# Mutating a nanobody against a DUF433 domain-containing protein

Target sequence: MPSGNQRPEFLTEHPHIIRLQGVHGGRPIVRGTGVSVQTIVALFKQNVSPEQIVEDYDGDLTFAQVYDALSYYYDHPGEIDQYLEENRAALEQGWQPPVSS

Starting nanobody (VHH): QVQLVESGGGSVQAGGSLRLSCAASGQSVSKYNIGWFRQAPGKEREGVAALVTSSGTTYYADSVKGRFTVSLDNAKNTVYLQMNSLKPEDTALYYCAALHPLLPGQLGLNAYDYWGQGTQVTVSA

A model of the two together, with the target as the first chain:
């Protein structure tokens, strides 16, 4: 299948972690998946173990990918923590308290 | 891995209604929190509505409150966005997206991992 519109991958020092322009605003993701490093980190910060993360994604992530995402975080904690804060702030800025339907 | 496909877009006159569908495959849609987003030409993508599937809690942007409603049909593995009283400013490409269910406080557009391709909604004056 031709794929002439593929986005270029920008590699990181972590073999499973890349950036794709326009995907998650260019934030680091697990290569070959739609899962961002920030999602894995946020789960980990809520005490979801790497084993449980792999189980929750049901074959979409490997242990190597999850641990590499966590390794990326410990190399770049300010970056990832900033992303998580931006996500939280977007809720407060643009979204009103929940309305039950 | 969940896959999302939006449908139900089209053209409608102001004051009309449309119902968008976000059909999930590969996994149950109820395993995820679902967000609806839209992007008008020349504008940034913005959040429209979100559903926390475990609790039924919903969130709406101020610009759509009282006009749009999110609902879940587990039997069809589909989340709906009912859009009533449509206005020309609602014209946009509408996307649904999925977020891990343990992250309900992460509702910004860059937090969502899985996205559909989008469906166009056009509202004429």

The target is a DUF433 domain-containing protein from a Chloroflexota bacterium, possibly just one domain of it. Numbering is sequential along each chain, with no antibody scheme.

The starting nanobody meets the target mainly through CDR3. This loop covers a helical surface formed by target Thr39, Ala42, Leu43, Asp56 and Tyr57, reaches the loops around target His24 and Ser36, and touches the helix bearing target Asn87. CDR2 lies against target Leu91 and Trp95.

Every structure and every mutation's effect described here is computed by a model, not measured. Each variant is built on the running best and compared with it.

## L102V

Q: What happens when Leu102 in CDR3 is shortened to valine?

A: L102V comes out behind in the prediction and is dropped. Leu102 rests on target Leu43, and its backbone hydrogen-bonds to target Gln46. With valine, the model finds no reliable placement for the nanobody. The shorter side chain may lack the reach this position needs.

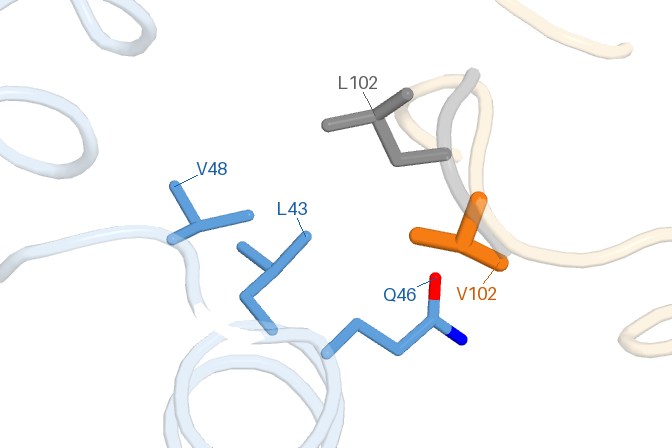
L102V beside target Leu43, Gln46 and Val48, with the old side chain gray, the new one orange and target residues blue. Dashes in these pictures mark polar contacts in a single prediction; the discussion ignores those that don't recur across predictions.

## G105S

Q: How does serine fare in place of Gly105 in CDR3?

A: G105S is predicted to improve binding and becomes the running best. Gly105 only grazes target Arg88 and Leu91, and serine makes no lasting contact, so the benefit is probably indirect. The nanobody's Gln106 trades a hydrogen bond to target Asn87 for packing on target Leu91 and Trp95 and a backbone hydrogen bond to the latter. Its Leu107 leaves target Leu91, and its Asn110 stops packing on target His24.

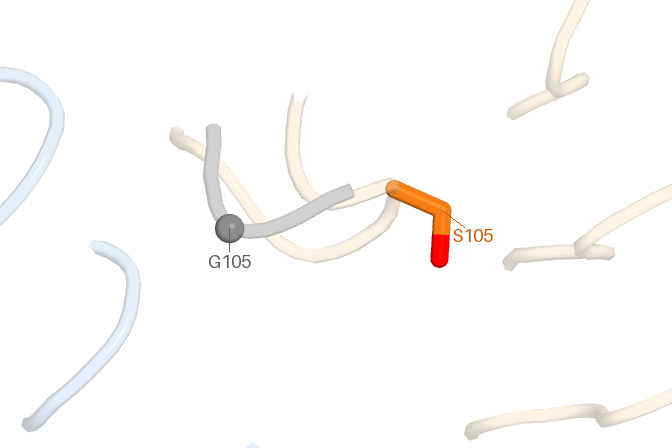
G105S, with no target residue near enough to be drawn.

## A50W/P101W

Q: What do tryptophans at Ala50 in CDR2 and Pro101 in CDR3 do together?

A: A50W/P101W comes out far ahead in the prediction, and both mutations are carried forward. Ala50's contact with target Trp95 disappears, and neither tryptophan touches the target consistently. The nanobody's Leu107 returns to target Leu91, while Gln106 and Asp113 give up their backbone bond to target Trp95 and packing on target Thr39, respectively. These contacts do not explain the gain, and neither mutation can be credited alone.

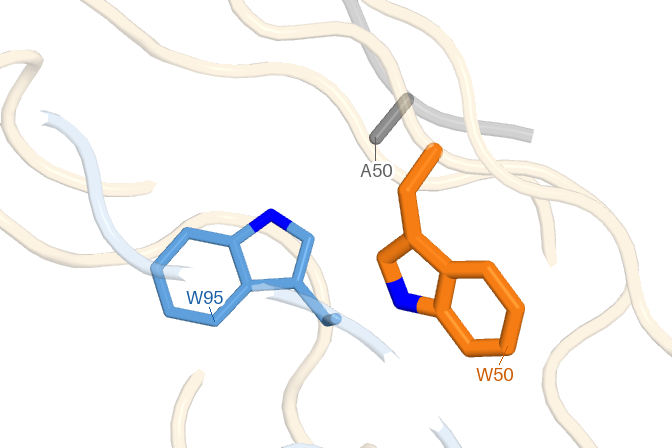
A50W with target Trp95.

## N110D

Q: What if Asn110 in CDR3 becomes aspartate?

A: The N110D variant is much less likely to bind, by the model, and is set aside. Aspartate keeps asparagine's backbone hydrogen bonds to target His24 and Gln38, its bond to the target Gly25 backbone and its packing on target Arg27. It adds packing on target His24, and the nanobody shifts. The contacts leave the loss unexplained, though a negative charge may be costly to bury here.

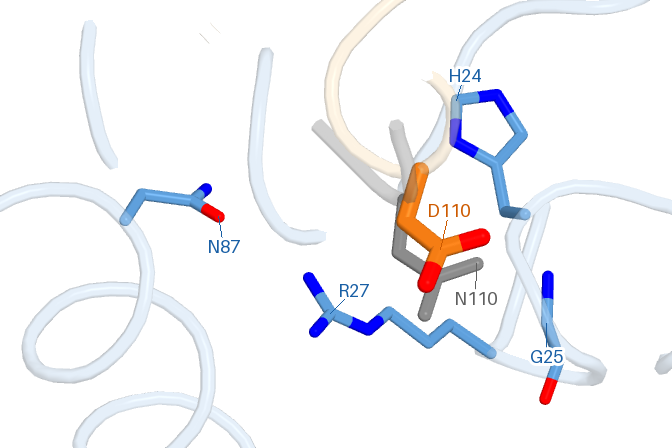
N110D among target His24, Gly25, Arg27 and Asn87.

## Y59I/H100N

Q: How does the design respond to isoleucine for Tyr59 in CDR2 plus asparagine for His100 in CDR3?

A: Y59I/H100N is predicted to impair binding severely, so neither is kept. Tyr59 lies against target Trp95, while His100 packs on target Leu43 and Tyr57 and hydrogen-bonds to target Asp56. With both rings gone, the model cannot settle on a binding arrangement. Either mutation, or both, could be responsible.

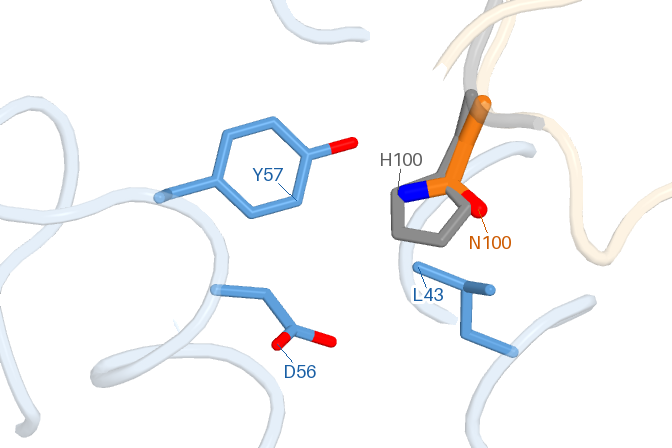
H100N with target Leu43, Asp56 and Tyr57.

## L107F

Q: What does phenylalanine do in place of Leu107 in CDR3?

A: L107F falls behind in the prediction, and leucine stays. Both side chains pack on target Asn87 and Leu91, so the larger ring finds no new partner. Elsewhere, the nanobody's Asp113 loses a hydrogen bond to target His24, and its His100 gains packing on target Asp56. The extra bulk may nudge the loop.

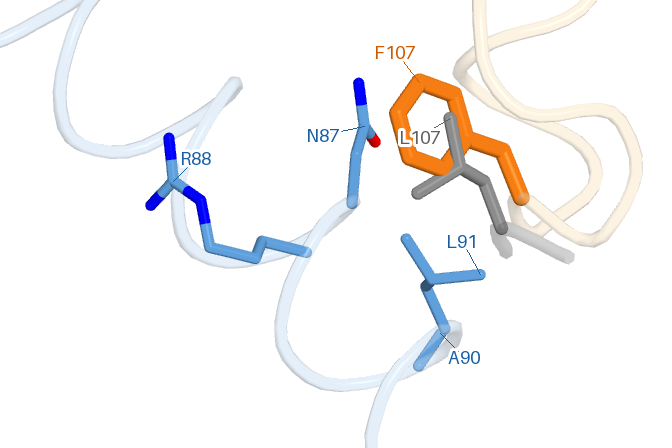
L107F against target Asn87, Arg88, Ala90 and Leu91.

## D113N

Q: What follows from changing Asp113 in CDR3 to asparagine?

A: D113N comes out far behind in the prediction and is discarded. Asp113 hydrogen-bonds to target His24, Thr39 and Ser36, including the serine's backbone, and packs on target His24 and Val35. Asparagine engages only target Thr39 and the Gly34 backbone. The nanobody's Leu103 and Leu107 also lose some packing. This cluster of hydrogen-bond donors probably favors a carboxylate, which accepts through both oxygens.

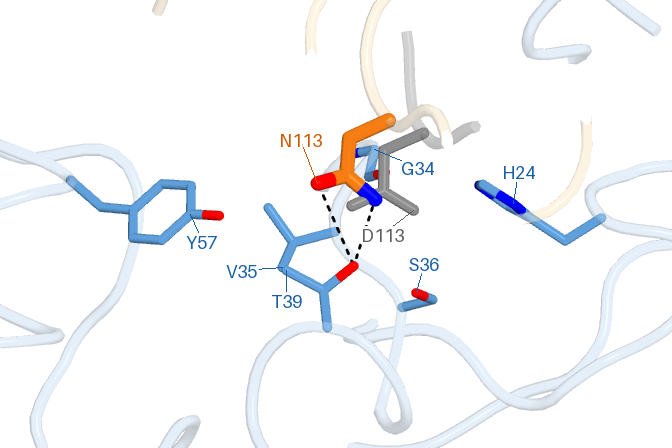
D113N near target His24, Gly34, Val35, Ser36 and Thr39.

## L103V

Q: How does valine compare with Leu103 in CDR3?

A: By the model, L103V makes binding far less likely, and it is not kept. Leu103 spans target Thr39, Ala42 and Leu43, whereas valine reaches only the last two. The nanobody shifts, and its Leu102 comes off target Leu43. Leucine's length seems to matter for covering this largely nonpolar patch.

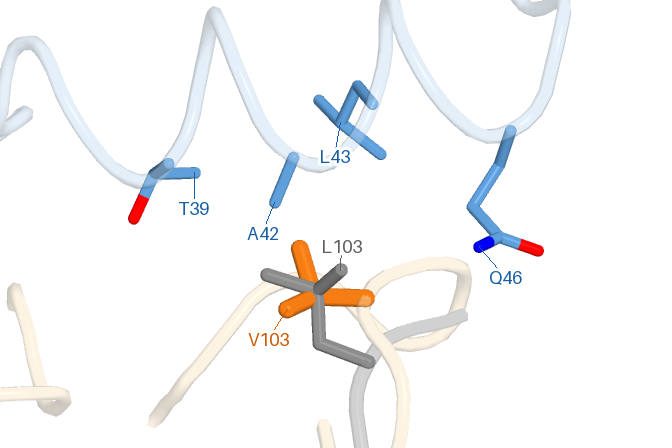
L103V over target Thr39, Ala42, Leu43 and Gln46.

## L103Y

Q: And what about tyrosine at Leu103?

A: L103Y is predicted to impair binding greatly, leaving the running best unchanged. Leucine's packing on target Thr39, Ala42 and Leu43 gives way to an uncertain complex. With both a smaller and a larger side chain losing, the patch appears to demand a close fit.

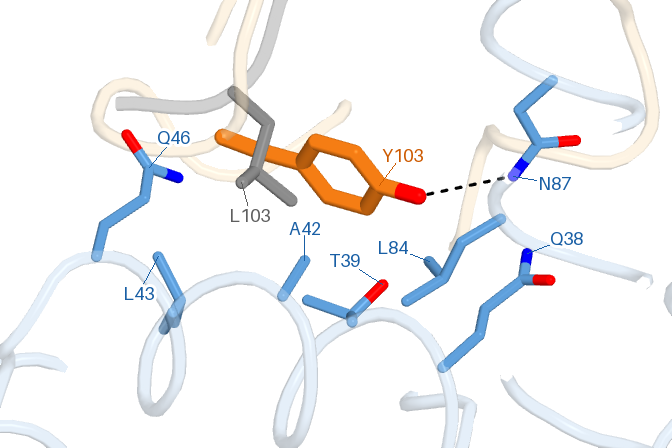
L103Y near target Gln38, Thr39, Ala42, Leu43 and Gln46.

## L107G

Q: What happens when glycine replaces Leu107 in CDR3?

A: The L107G variant is less likely to bind, by the model, and is dropped. Where leucine packs on target Asn87 and Leu91, glycine hardly brushes them. The lost nonpolar contact is a plausible cause, and glycine may also loosen the loop.

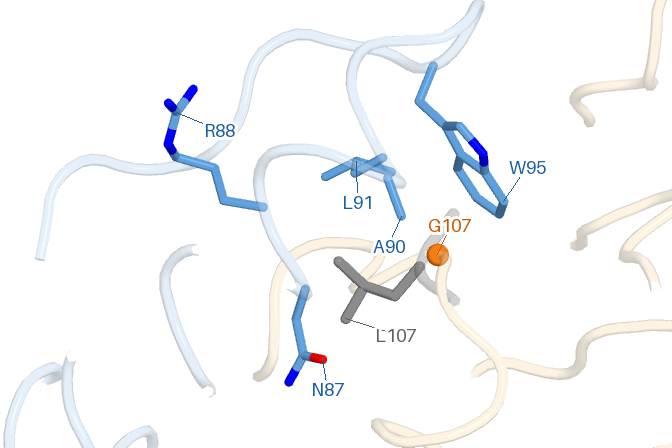
L107G with target Asn87, Arg88, Ala90, Leu91 and Trp95.

## L107R

Q: How does arginine fare at that same Leu107?

A: L107R comes out behind in the prediction, so leucine remains. Arginine leaves target Asn87 and Leu91 and lies against target Trp95, with no salt bridge. Taken with phenylalanine and glycine, this suggests that a medium-sized nonpolar side chain suits the spot.

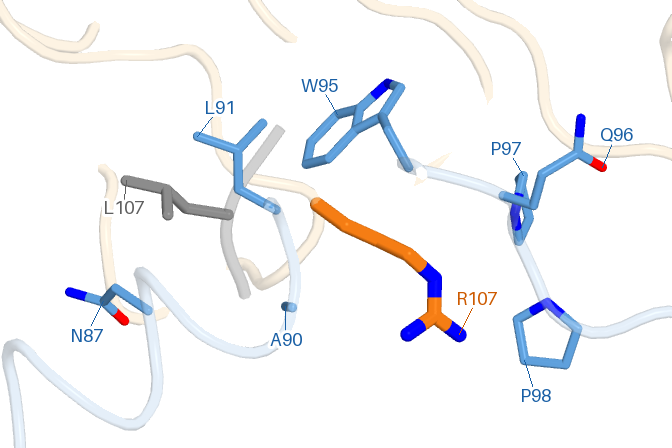
L107R near target Asn87, Leu91 and Trp95.

## D113Y

Q: What does tyrosine do in place of Asp113 in CDR3?

A: The prediction puts D113Y far behind, and aspartate stays. Aspartate's hydrogen bonds to target His24, Ser36 and Thr39 help hold the running best, and with tyrosine no dependable complex emerges. Like asparagine, tyrosine lacks the carboxylate, and its ring may also crowd the site.

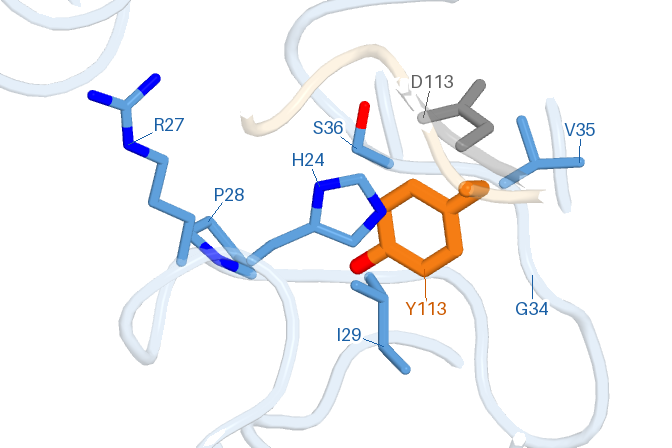
D113Y among target His24, Arg27, Gly34, Val35 and Ser36.

## Y112D

Q: What if Tyr112 in CDR3 becomes aspartate?

A: Y112D is predicted to weaken binding sharply and is set aside. Tyr112 only skims target His24, yet without it the model cannot place the nanobody with confidence. So light a contact does not explain the loss. The ring may instead support the loop's shape.

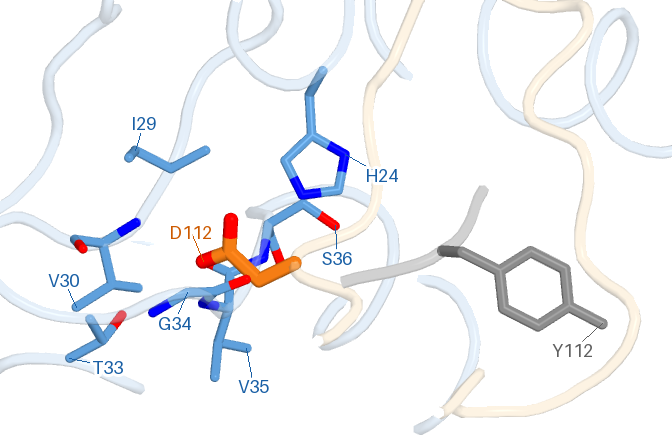
Y112D near target His24, Thr33, Gly34, Val35 and Ser36.

## L99P

Q: How does proline at Leu99, near the start of CDR3, affect the design?

A: Binding is much less likely with L99P, by the model, and it is dropped. Leu99 has just a glancing contact with target Thr39, but the variant has no clear docking position. Proline restricts the backbone and removes its amide hydrogen, which could distort the loop that follows.

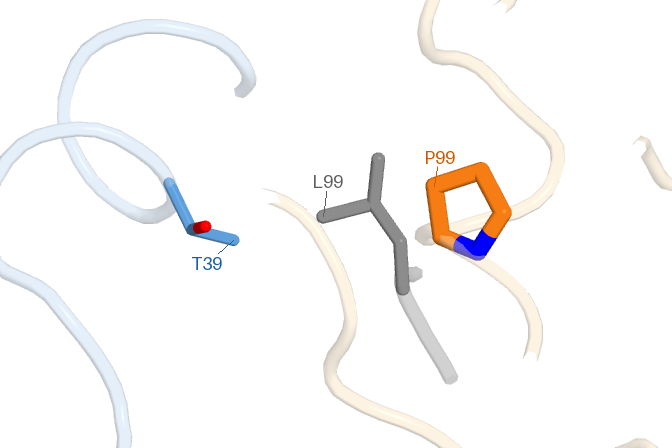
L99P with target Thr39.

## H100L

Q: What happens when His100 in CDR3 is changed on its own, to leucine?

A: H100L lands far behind in the prediction, so histidine is retained. His100 combines packing on target Leu43 and Tyr57 with a hydrogen bond to target Asp56, and the leucine variant yields no trustworthy arrangement. Leucine cannot make that bond, and the earlier asparagine offers little packing surface, so the position may need both abilities.

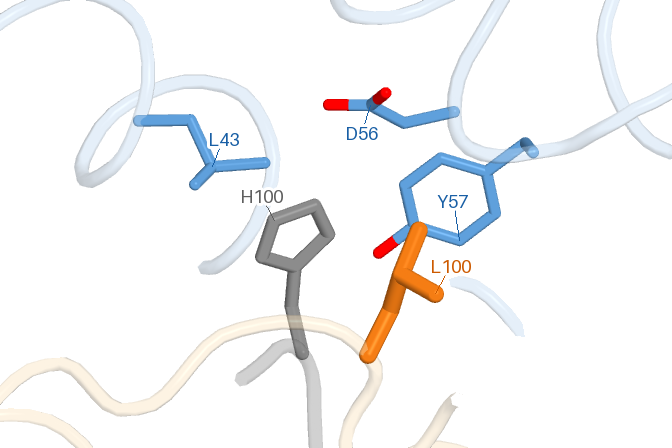
H100L beside target Leu43, Asp56 and Tyr57.

## L102R

Q: What does arginine do in place of Leu102 in CDR3?

A: L102R is predicted to improve binding and becomes the running best. Arginine keeps leucine's packing on target Leu43, extends to target Val48 and Gln52, and forms a salt bridge with target Asp56. The nanobody shifts: its Trp50 replaces Leu107 on target Leu91, and its His100 packs on target Asp56. A long chain with a positive tip seems to suit a nonpolar surface bordered by an acid, consistent with the shorter valine's result.

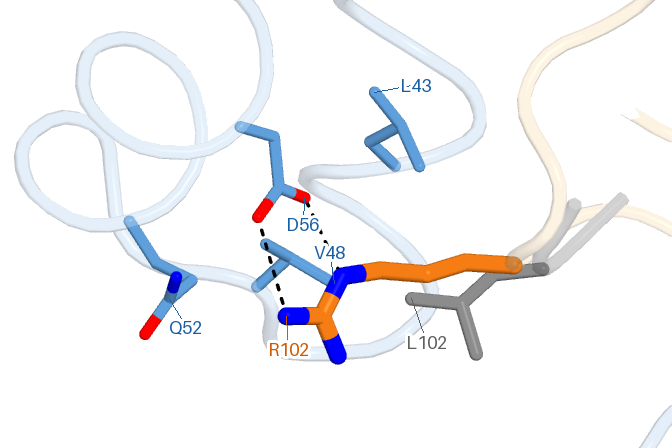
L102R with target Leu43, Val48, Gln52 and Asp56.

## N110Y

Q: How does tyrosine compare with Asn110 in CDR3?

A: N110Y comes out about level in the prediction and is not adopted. The backbone hydrogen bonds to target His24 and Gln38 persist, as does packing on target Arg27. The ring adds packing on target His24 and Gly25, while the nanobody's Leu103 loses target Thr39. Bulk seems tolerated here, hinting that charge was aspartate's drawback.

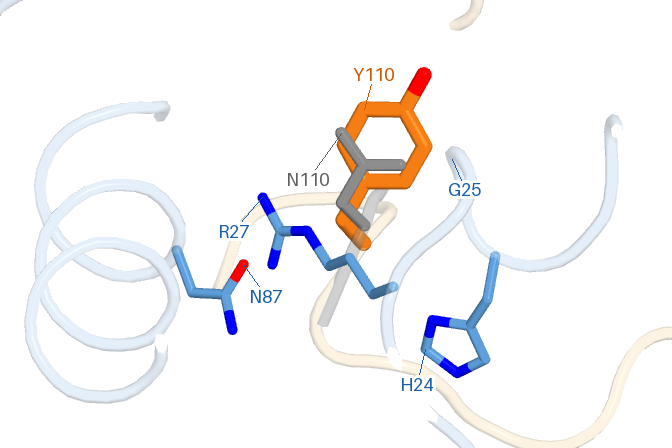
N110Y among target His24, Gly25, Arg27 and Asn87.

## A111L

Q: What follows from enlarging Ala111 in CDR3 to leucine?

A: A111L is predicted to impair binding, and alanine stays. Ala111 packs on target Asn87 and hydrogen-bonds to it through the backbone. Leucine instead meets target Gln38, Ala42 and Leu84, and the nanobody moves. New contacts form, but its Trp50, Leu103 and Leu107 lose target Leu91, Thr39 and Arg88, respectively. A small side chain probably lets the loop sit closer.

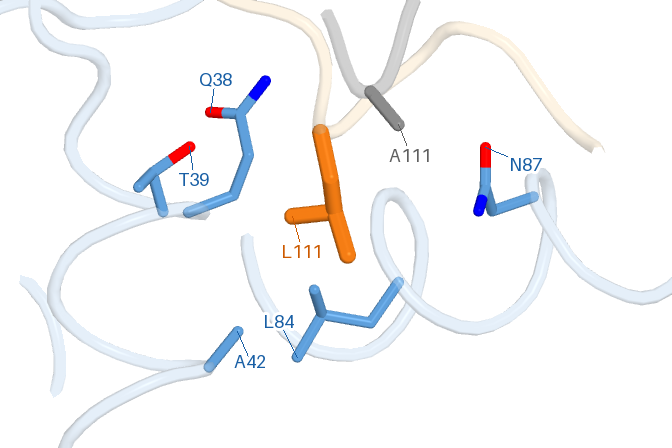
A111L near target Gln38, Thr39, Ala42, Leu84 and Asn87.

## Y59R

Q: What if Tyr59 in CDR2 becomes arginine?

A: Y59R leaves predicted binding about the same and is not carried forward. In this running best, neither side chain holds a contact with the target. That tolerance hints that H100N drove the loss in Y59I/H100N, though the substitution and the background differ.

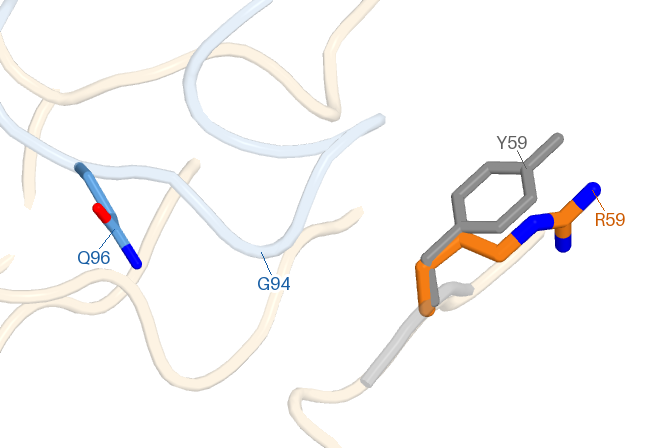
Y59R with target Gly94 and Gln96.

## The resulting design

The overall best carries A50W/P101W/L102R/G105S. It comes out far ahead of the start in the prediction, with a confidently modelled interface.

Final sequence: QVQLVESGGGSVQAGGSLRLSCAASGQSVSKYNIGWFRQAPGKEREGVAWLVTSSGTTYYADSVKGRFTVSLDNAKNTVYLQMNSLKPEDTALYYCAALHWRLPSQLGLNAYDYWGQGTQVTVSA

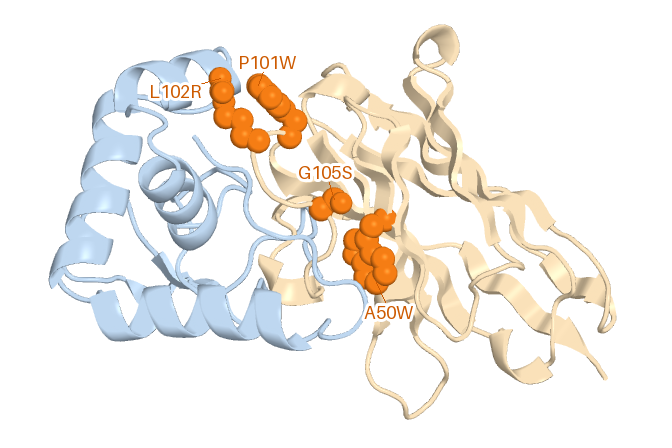
The final complex, with the target pale blue, the nanobody pale orange and side chains that differ from the start as orange spheres.

## What this target wants from a binder

The predictions favor an interface carried by CDR3. On the helical surface, they favor leucine at nanobody position 103 to cover target Thr39, Ala42 and Leu43. Histidine at 100 and arginine at 102 each pair packing on target Leu43 with a polar bond to target Asp56. At 113, they favor aspartate to accept hydrogen bonds from target His24, Ser36 and Thr39.

Around the target's Asn87 helix, the model prefers leucine at nanobody position 107 and a small alanine at 111. Position 110 bonds through its backbone and accepts neutral asparagine or tyrosine. Leu99, Ser105 and Tyr112 in the nanobody may act through loop shape, while its tryptophans at 50 and 101 are supported only as a pair.

The predictions argue against shortening 102, resizing 103, replacing histidine at 100 or aspartate at 113, and enlarging 111. They also disfavor proline at 99, aspartate at 110 or 112, and phenylalanine, glycine or arginine at 107.